# Designing a minibinder against Hcp

The target was Hcp, the type VI secretion system needle protein from Bacteroidales.

Target sequence: MQTHLYLHKENTDLPHDEYRGKYPLKHFDYGLSRNVGRKGEITSGVCGGEIRIVIDGFADATLLGWLFDTFRKEDGAIVTLDEHETTFAKLQFSGASVRSYRMNYDSRVKKGVVTIIVIEAKEIVTDNDLFFKNK

Starting binder sequence: EEFEFTFDLDSSRELFELFEFIRRLFDDPDLRNLSLDIIPGDDGDRTSYVAHLYPLFDKEKSQ

Co-folded model of the target and the binder:
């Protein structure tokens, strides 16, 4: 199976539409949470919209520009294709900004560069089902 | 031999300077590992970032 991140301008349709960037992924994950107080009490509604994305390789200028421009939000998708290049899974996100950026290099591994970003999305849709929406 | 560098990134110029510094590290054949973390600064509006850079070089054989 192969997974790619696609960045779209404002259109979150299929990956073959116009996109600003396409990045091969080693891994991604996402979830929901709640804030807790000092005594472990729940102090917020559901918190979420974070997606951790592990890119196989270096960032490009598009990714770095996304990080540094504090008003820049992106729409996109993470698409996993099976061995027949058929869509196995699709996660769409909108209104996303970069929270953090990490790069690791290891000279002992051929192609030993990964780029890890954490994004915070206003909305996440998994296979056409609403997973998360921020007010 | 391991090092730690911290950069305050308040503009795109400082981000450019950071990546120029990183390019020079990649010119060193003894570079073993490099970790770079760019996270928001401690201001509440995310107008600044902090970069933590952790290069690790092989120990050279002393002759």
């Amino acid at each position: 199976m192969q997974t790619h991140l696609y960045l779209h301008k404002e259109n979150t349709d299929l990956p073959h539409d116009e996109y600003r960037g396409k990045y091969p992924l080693k891994h991604f994950d996402y979830g929901l949470s709640r804030n807790v107080g000092r005594k472990g009490e729940i102090t917020s509604g559901v918190c979420g919209g974070e997606i951790r994305i592990v890119i196989d390789g270096f960032a490009d200028a598009t990714l770095l520009g996304w990080l540094f421009d504090t008003f820049r939000k992106e729409d996109g998708a993470i698409v996993t294709l099976d061995e027949h290049e058929t869509t196995f899974a699709k996660l769409q996100f909108s209104g996303a900004s970069v929270r953090s950026y990490r790069m690791n290099y290891d000279s002992r591994v051929k192609k030993g560069v990964v780029t890890i970003i954490v994004i915070e999305a206003k909305e996440i849709v998994t296979d056409n089902d609403l997973f998360f929406k921020n007010k | 031999e391991e090092f730690e560098f911290t950069f305050d990134l308040d503009s795109s110029r400082e981000l450019f300077e950071l990546f120029e510094f990183i390019r020079r590290l990649f010119d060193d054949p003894d570079l073993r590992n490099l970790s770079l973390d760019i996270i928001p600064g401690d201001d509440g509006d995310r107008t600044s970032y902090v970069a933590h850079l952790y290069p690790l070089f092989d120990k050279e054989k002393s002759q």

All structures and effects on binding described here were computed predictions, not laboratory measurements.

## Round 1: S12Q and R23Y

With S12Q and R23Y in its first helix, the binder ranked higher than the starting design, and both changes were kept. R23 had made no lasting contact, whereas Y23 rested against target F58. S12 had grazed target F68, and Q12 also brushed target L64 and G65. Binder F16 and F19 gained contacts with target L64 and Y101, respectively. The new aromatic pairing plausibly helped, though neither change was tested alone.

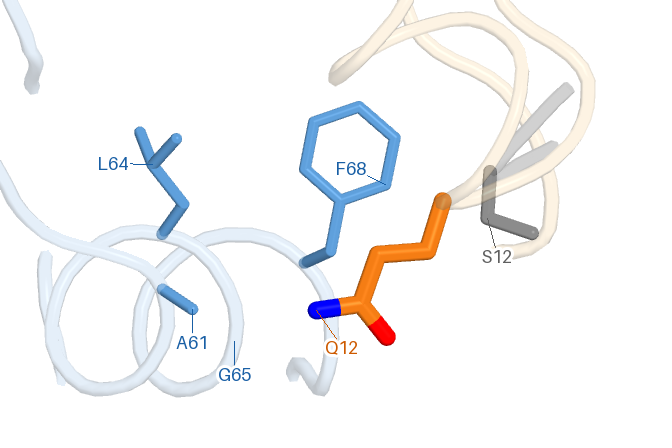
S12Q near target L64, G65 and F68, with the old side chain gray, the new one orange and target residues blue. Each close-up shows one of several predicted models, with close polar atoms joined by dashes; the text follows the consensus of the predictions, so the two can differ.

## Round 2: L31N and I38L

L31N in a loop and I38L in the second strand ranked far lower than the best design so far, yielding no reliable binding pose. Binder L31 had leaned on target Y105, and I38 on target L67 and Y101. Polar asparagine may have suited the aromatic surface poorly, or leucine's different branching may have spoiled the fit.

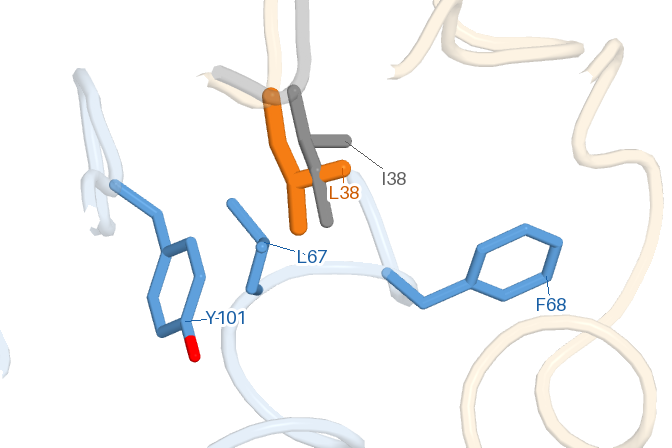
I38L beside target L67, F68 and Y101.

## Round 3: F16Y and R46E

The helix change F16Y and the loop change R46E left the ranking about the same and were not kept. Binder F16 had touched target A61 and L64, and R46 had skimmed target T70. Neither replacement held a contact, suggesting that these interactions were dispensable.

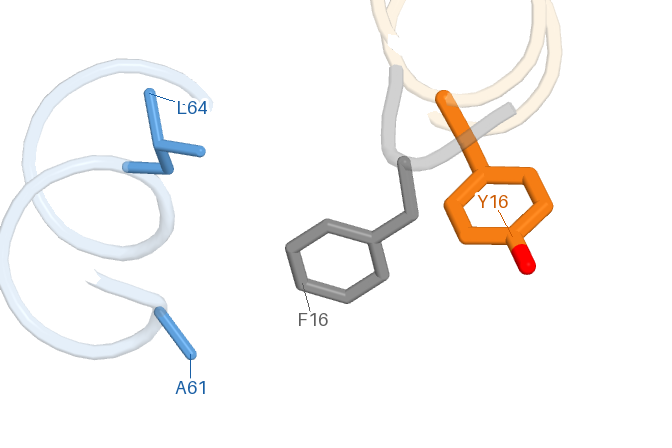
F16Y with target A61 and L64.

## Round 4: F26V, S35D and T47S

Combining F26V in the helix, S35D in the second strand and T47S in a loop ranked higher and became the best design so far. The smaller V26 retained target Y105 but gave up target F58 and V113. D35 hydrogen-bonded to target N104 as serine had, and position 47 still made no steady contact.

Nearby, binder N33 and L34 gained hydrogen bonds to target N104, and L31 to target S107. Less bulk at position 26 may have let the strand settle, but no single change could be credited.

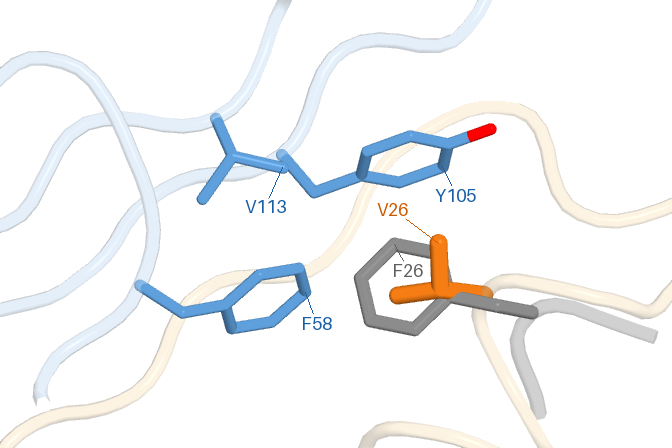
F26V among target F58, Y105 and V113.

## Round 5: F16M and R32Y

A far lower ranking followed F16M in the helix and R32Y at the start of the second strand. Binder F16 had contacted target L64, while R32 had hydrogen-bonded through its backbone to target S107. The variant could not be placed confidently, so its contacts offered no explanation.

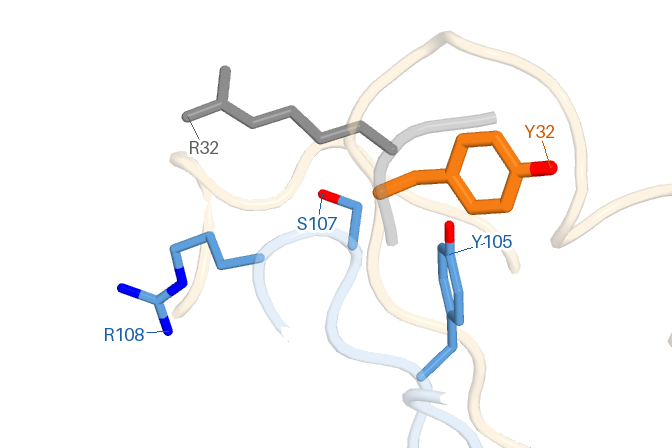
R32Y near target Y105, S107 and R108.

## Round 6: F19W, N33Q and D43E

The design carrying F19W, N33Q and D43E ranked lower. In the helix, W19 kept phenylalanine's contacts with target L64 and Y101, and loop position 43 remained unengaged. On the strand, N33 had hydrogen-bonded to target N104 and the Y105 backbone, but the longer Q33 reached target D106 instead. Binder L34 lost its bond to target N104, and F16 its contact with target L64. Either the rearranged bonds or the bulkier tryptophan could have been responsible.

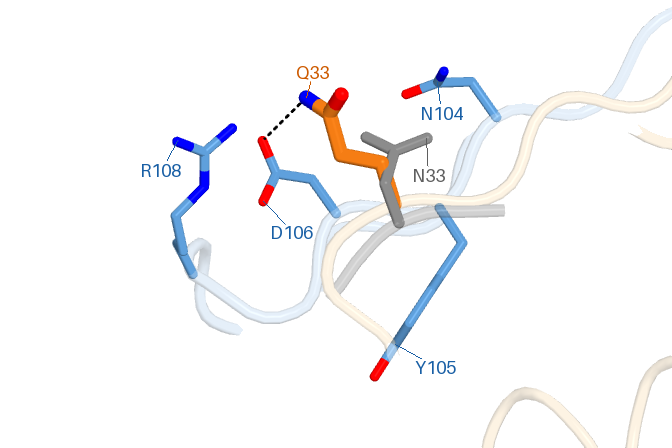
N33Q alongside target N104, Y105 and D106.

## Round 7: L15V, R32W and D35A

L15V in the helix, with R32W and D35A in the strand, ranked far lower and gave no dependable pose. Binder L15 had covered target L64 and F68, which the shorter valine might have struggled to reach. Alanine could not reproduce the side-chain bond from D35 to target N104, and tryptophan put a large ring where the binder's backbone had met target S107.

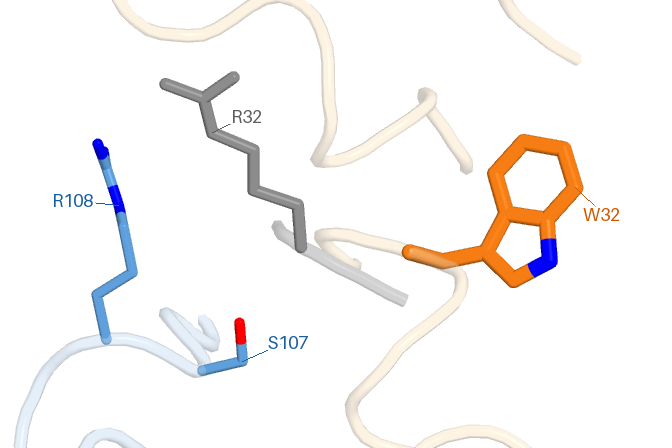
R32W near target S107 and R108, with the variant laid onto the earlier design's pose.

## Round 8: L34W and D37V

The strand changes L34W and D37V sent the ranking far lower. Binder L34 had nestled against target M103 and Y105 while pairing with the latter's backbone, and D37 had lain against target R102. Tryptophan may have been too large for leucine's place, although no trustworthy pose emerged to confirm this.

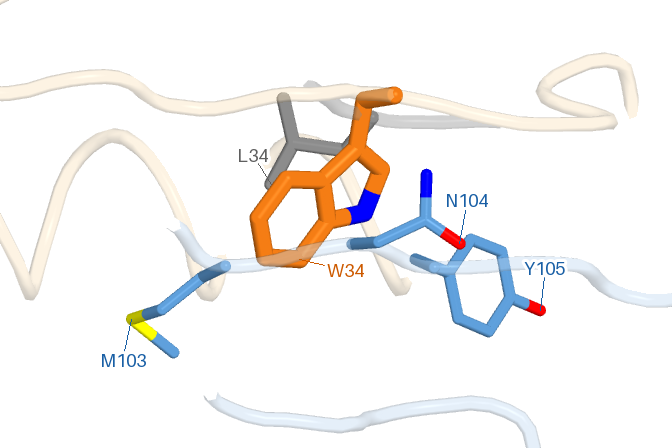
L34W with target M103, N104 and Y105.

## Round 9: S11K and R32P

With S11K in a loop and R32P in the strand, the design ranked far lower, and its placement was uncertain. Binder S11 had only grazed target F68, but R32 had paired with the backbone of target S107. Proline lacks an amide hydrogen and restricts backbone shape, making it the likelier cause.

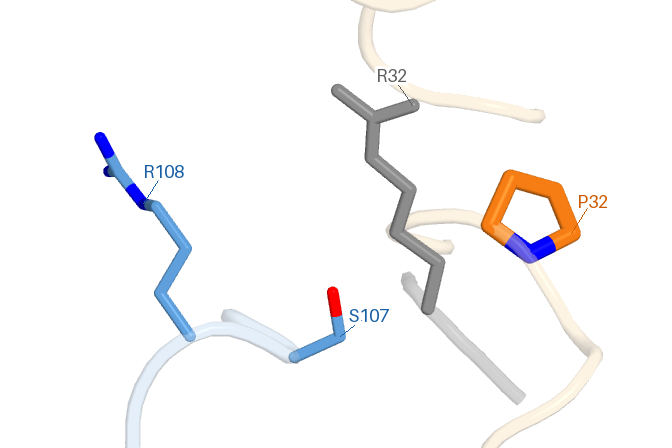
R32P beside target S107 and R108.

## Round 10: N33G and L34A

The neighboring strand changes N33G and L34A ranked far lower, with no convincing pose. Glycine removed the side chain that had hydrogen-bonded to target N104 and Y105, and alanine removed most of the one that had met target M103 and Y105. Glycine's flexibility may also have loosened the strand.

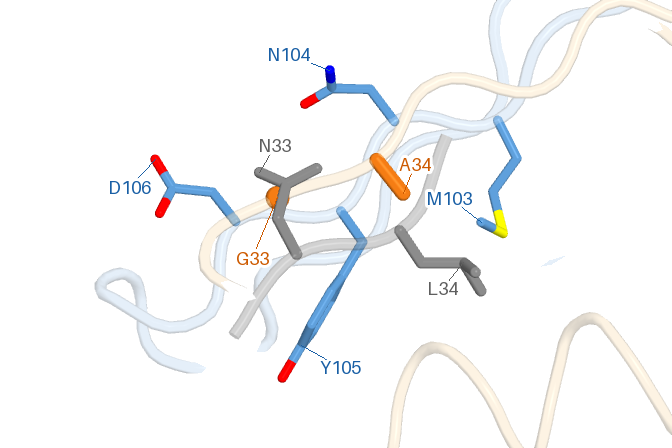
L34A and N33G opposite target M103, N104, Y105 and D106.

## Round 11: F16V, R32D and N33K

Together, F16V, R32D and N33K ranked lower. Binder D32 turned a like-charge encounter with target R108 into a salt bridge, but K33 brought a new positive charge near that arginine and lost asparagine's bonds to target N104 and Y105. In the helix, V16 no longer reached target L64. Binder L31 and L34 also lost hydrogen bonds, and these costs apparently outweighed the salt bridge.

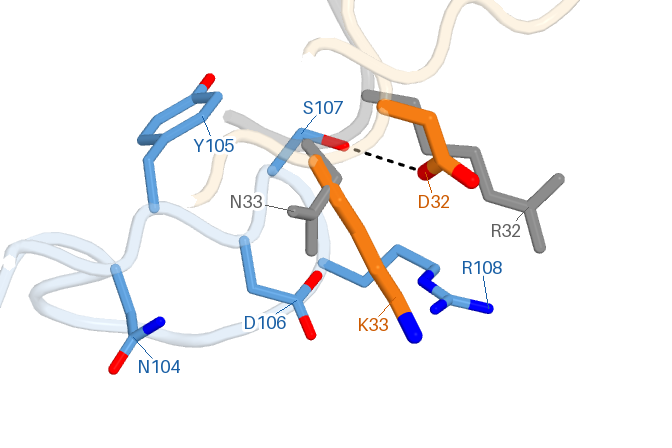
R32D and N33K near target N104, Y105, D106, S107 and R108.

## Round 12: S11N, F19L and R32S

The ranking was lower with S11N, F19L and R32S. Binder S32 preserved the backbone bonds to target S107, although L31 lost its own, and N11 no longer brushed target F68. In the helix, L19 held target L64 but not Y101. Losing that aromatic contact may have mattered more than removing a positive charge near target R108.

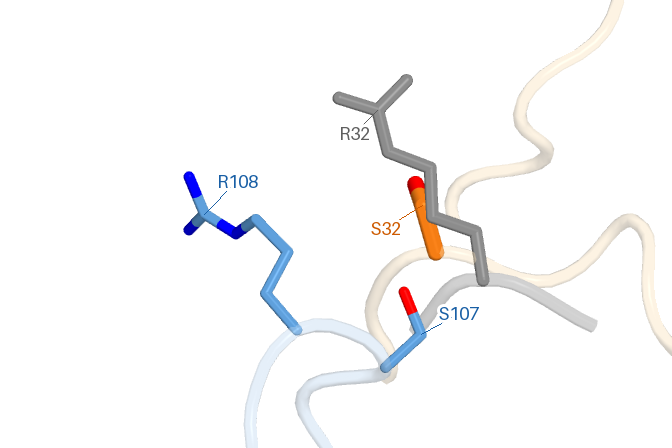
R32S with target S107 and R108.

## Round 13: D37F and G41R

D37F in the strand and G41R in the following loop ranked far higher, and both were carried forward. Like aspartate, F37 lay against target R102, but its ring offered a broad face for stacking on arginine, possibly a cation–π interaction. Phenylalanine also generally suits strands better. Binder R41 brushed target T70, where glycine had made no steady contact.

The helix contacts shifted too: binder L15 and F19 gained target L67, F16 gained target F68, and L15 and F16 left target L64. The two changes' contributions could not be separated.

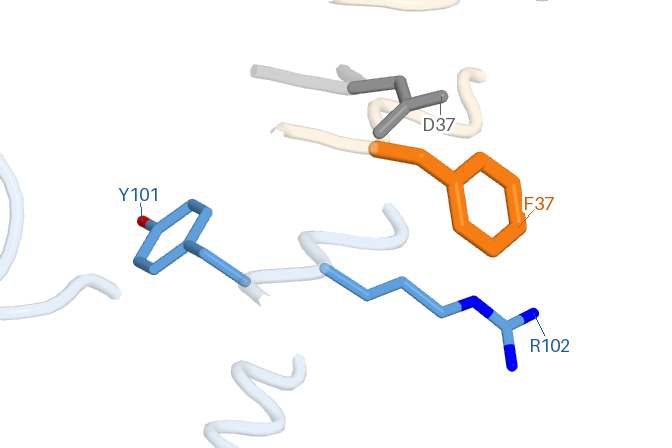
D37F beside target Y101 and R102.

## Round 14: N33V, D43R and S48I

N33V in the strand, plus the loop changes D43R and S48I, ranked lower than the new best design so far. Valine could not make asparagine's hydrogen bonds to target N104 and Y105. Position 43 stayed out of contact, and I48 grazed target T70 as serine had. Binder L34 and S47 lost bonds to target N104 and F68, respectively, so the cost could have arisen in either the strand or the loop.

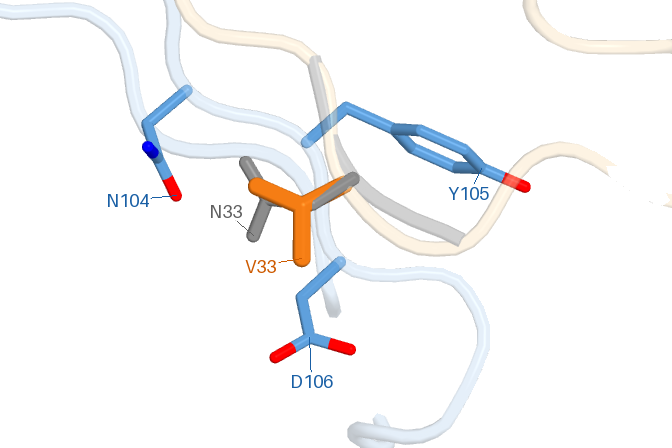
N33V near target N104, Y105 and D106.

## Round 15: R32I and D42P

R32I and D42P ranked about level with the best design so far and were not adopted. Binder I32 kept the backbone bonds to target S107 and touched target R108 without arginine's like charge. In the loop, P42 met target T70 and F71, which aspartate had not, while binder I39 lost target S100. The contacts did not explain why these apparent gains brought no advantage.

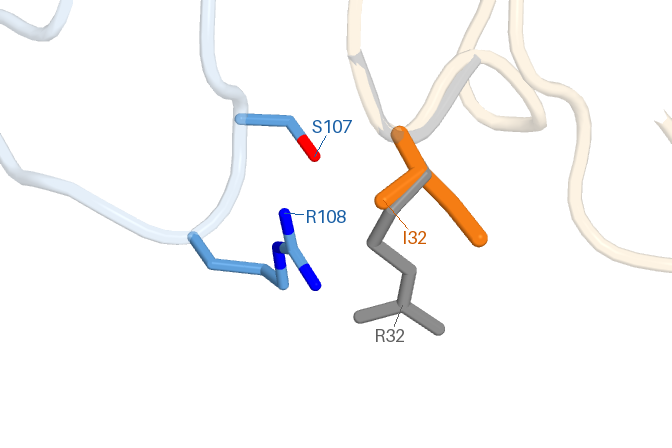
R32I alongside target S107 and R108.

## Round 16: E17R, R32I and N33V

The ranking hardly moved with E17R, R32I and N33V, and none was retained. Helix position 17 had no steady target contact with either charge. Binder I32 again preserved the bonds to target S107, while V33 lost those to target N104 and Y105. Relief of repulsion from target R108 may have offset that loss.

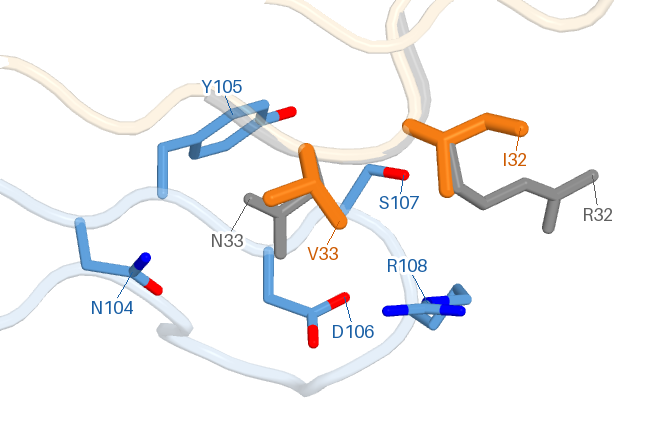
R32I and N33V with target N104, Y105, S107 and R108.

## Round 17: R32I and N33V

On their own, R32I and N33V also ranked about the same as the best design so far, which stayed in place. As before, binder I32 held target S107 and R108, and V33 traded hydrogen bonds for glancing contacts. The matching outcome suggested that E17R had contributed little.

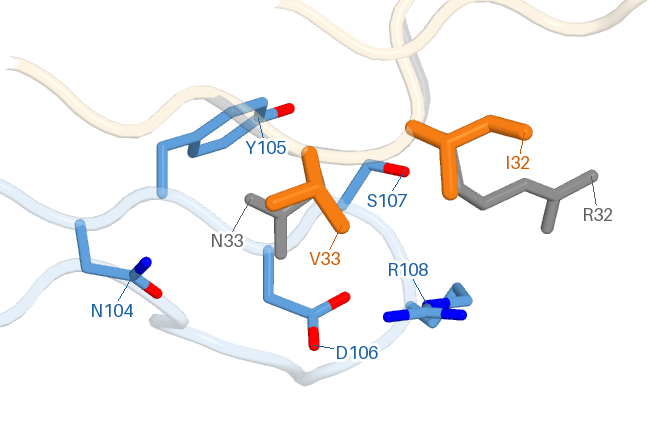
R32I and N33V opposite target N104 through R108.

## The final design

The best design overall came from round 13 and ranked far higher than the start, with a confidently predicted interface. It carried S12Q, R23Y, F26V, S35D, D37F, G41R and T47S.

Final binder sequence: EEFEFTFDLDSQRELFELFEFIYRLVDDPDLRNLDLFIIPRDDGDRSSYVAHLYPLFDKEKSQ

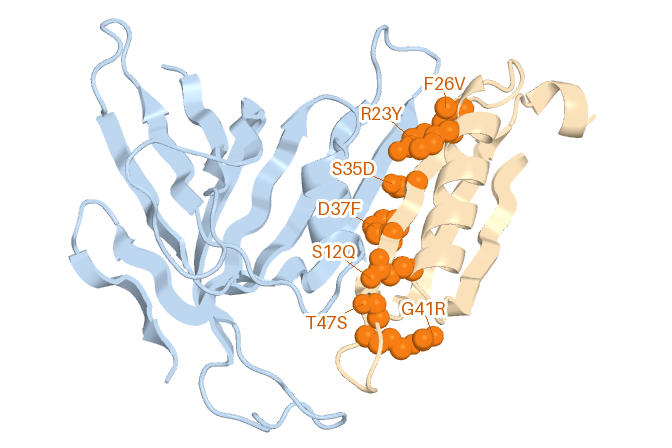
The final complex, with the target pale blue, the binder pale orange and side chains that differ from the start as orange spheres.

## What this target wants from a binder

The predictions favored a strand whose positions 32, 34, 36 and 38 paired with the backbones of target S107, Y105, M103 and Y101. Along it, the preferred design had leucine at 34 against target Y105, phenylalanine at 37 against target R102, and isoleucine at 38 against target L67 and Y101. Short polar side chains at 33 and 35 hydrogen-bonded to target N104, though V33 was tolerated alongside I32.

They also favored a hydrophobic helix face. Binder L15, F16 and F19 together covered target L64, L67, F68 and Y101, while binder I22, Y23 and V26 met target M103, F58 and Y105, respectively.

The designs ranking far lower included those with an aromatic residue or proline at binder position 32, a much larger or smaller residue at 34, or L31N with I38L. Longer side chains at 33 and replacements of F19 appeared in designs that ranked lower. Because these changes came in combinations, the predictions argued for avoiding them without showing that each was harmful alone.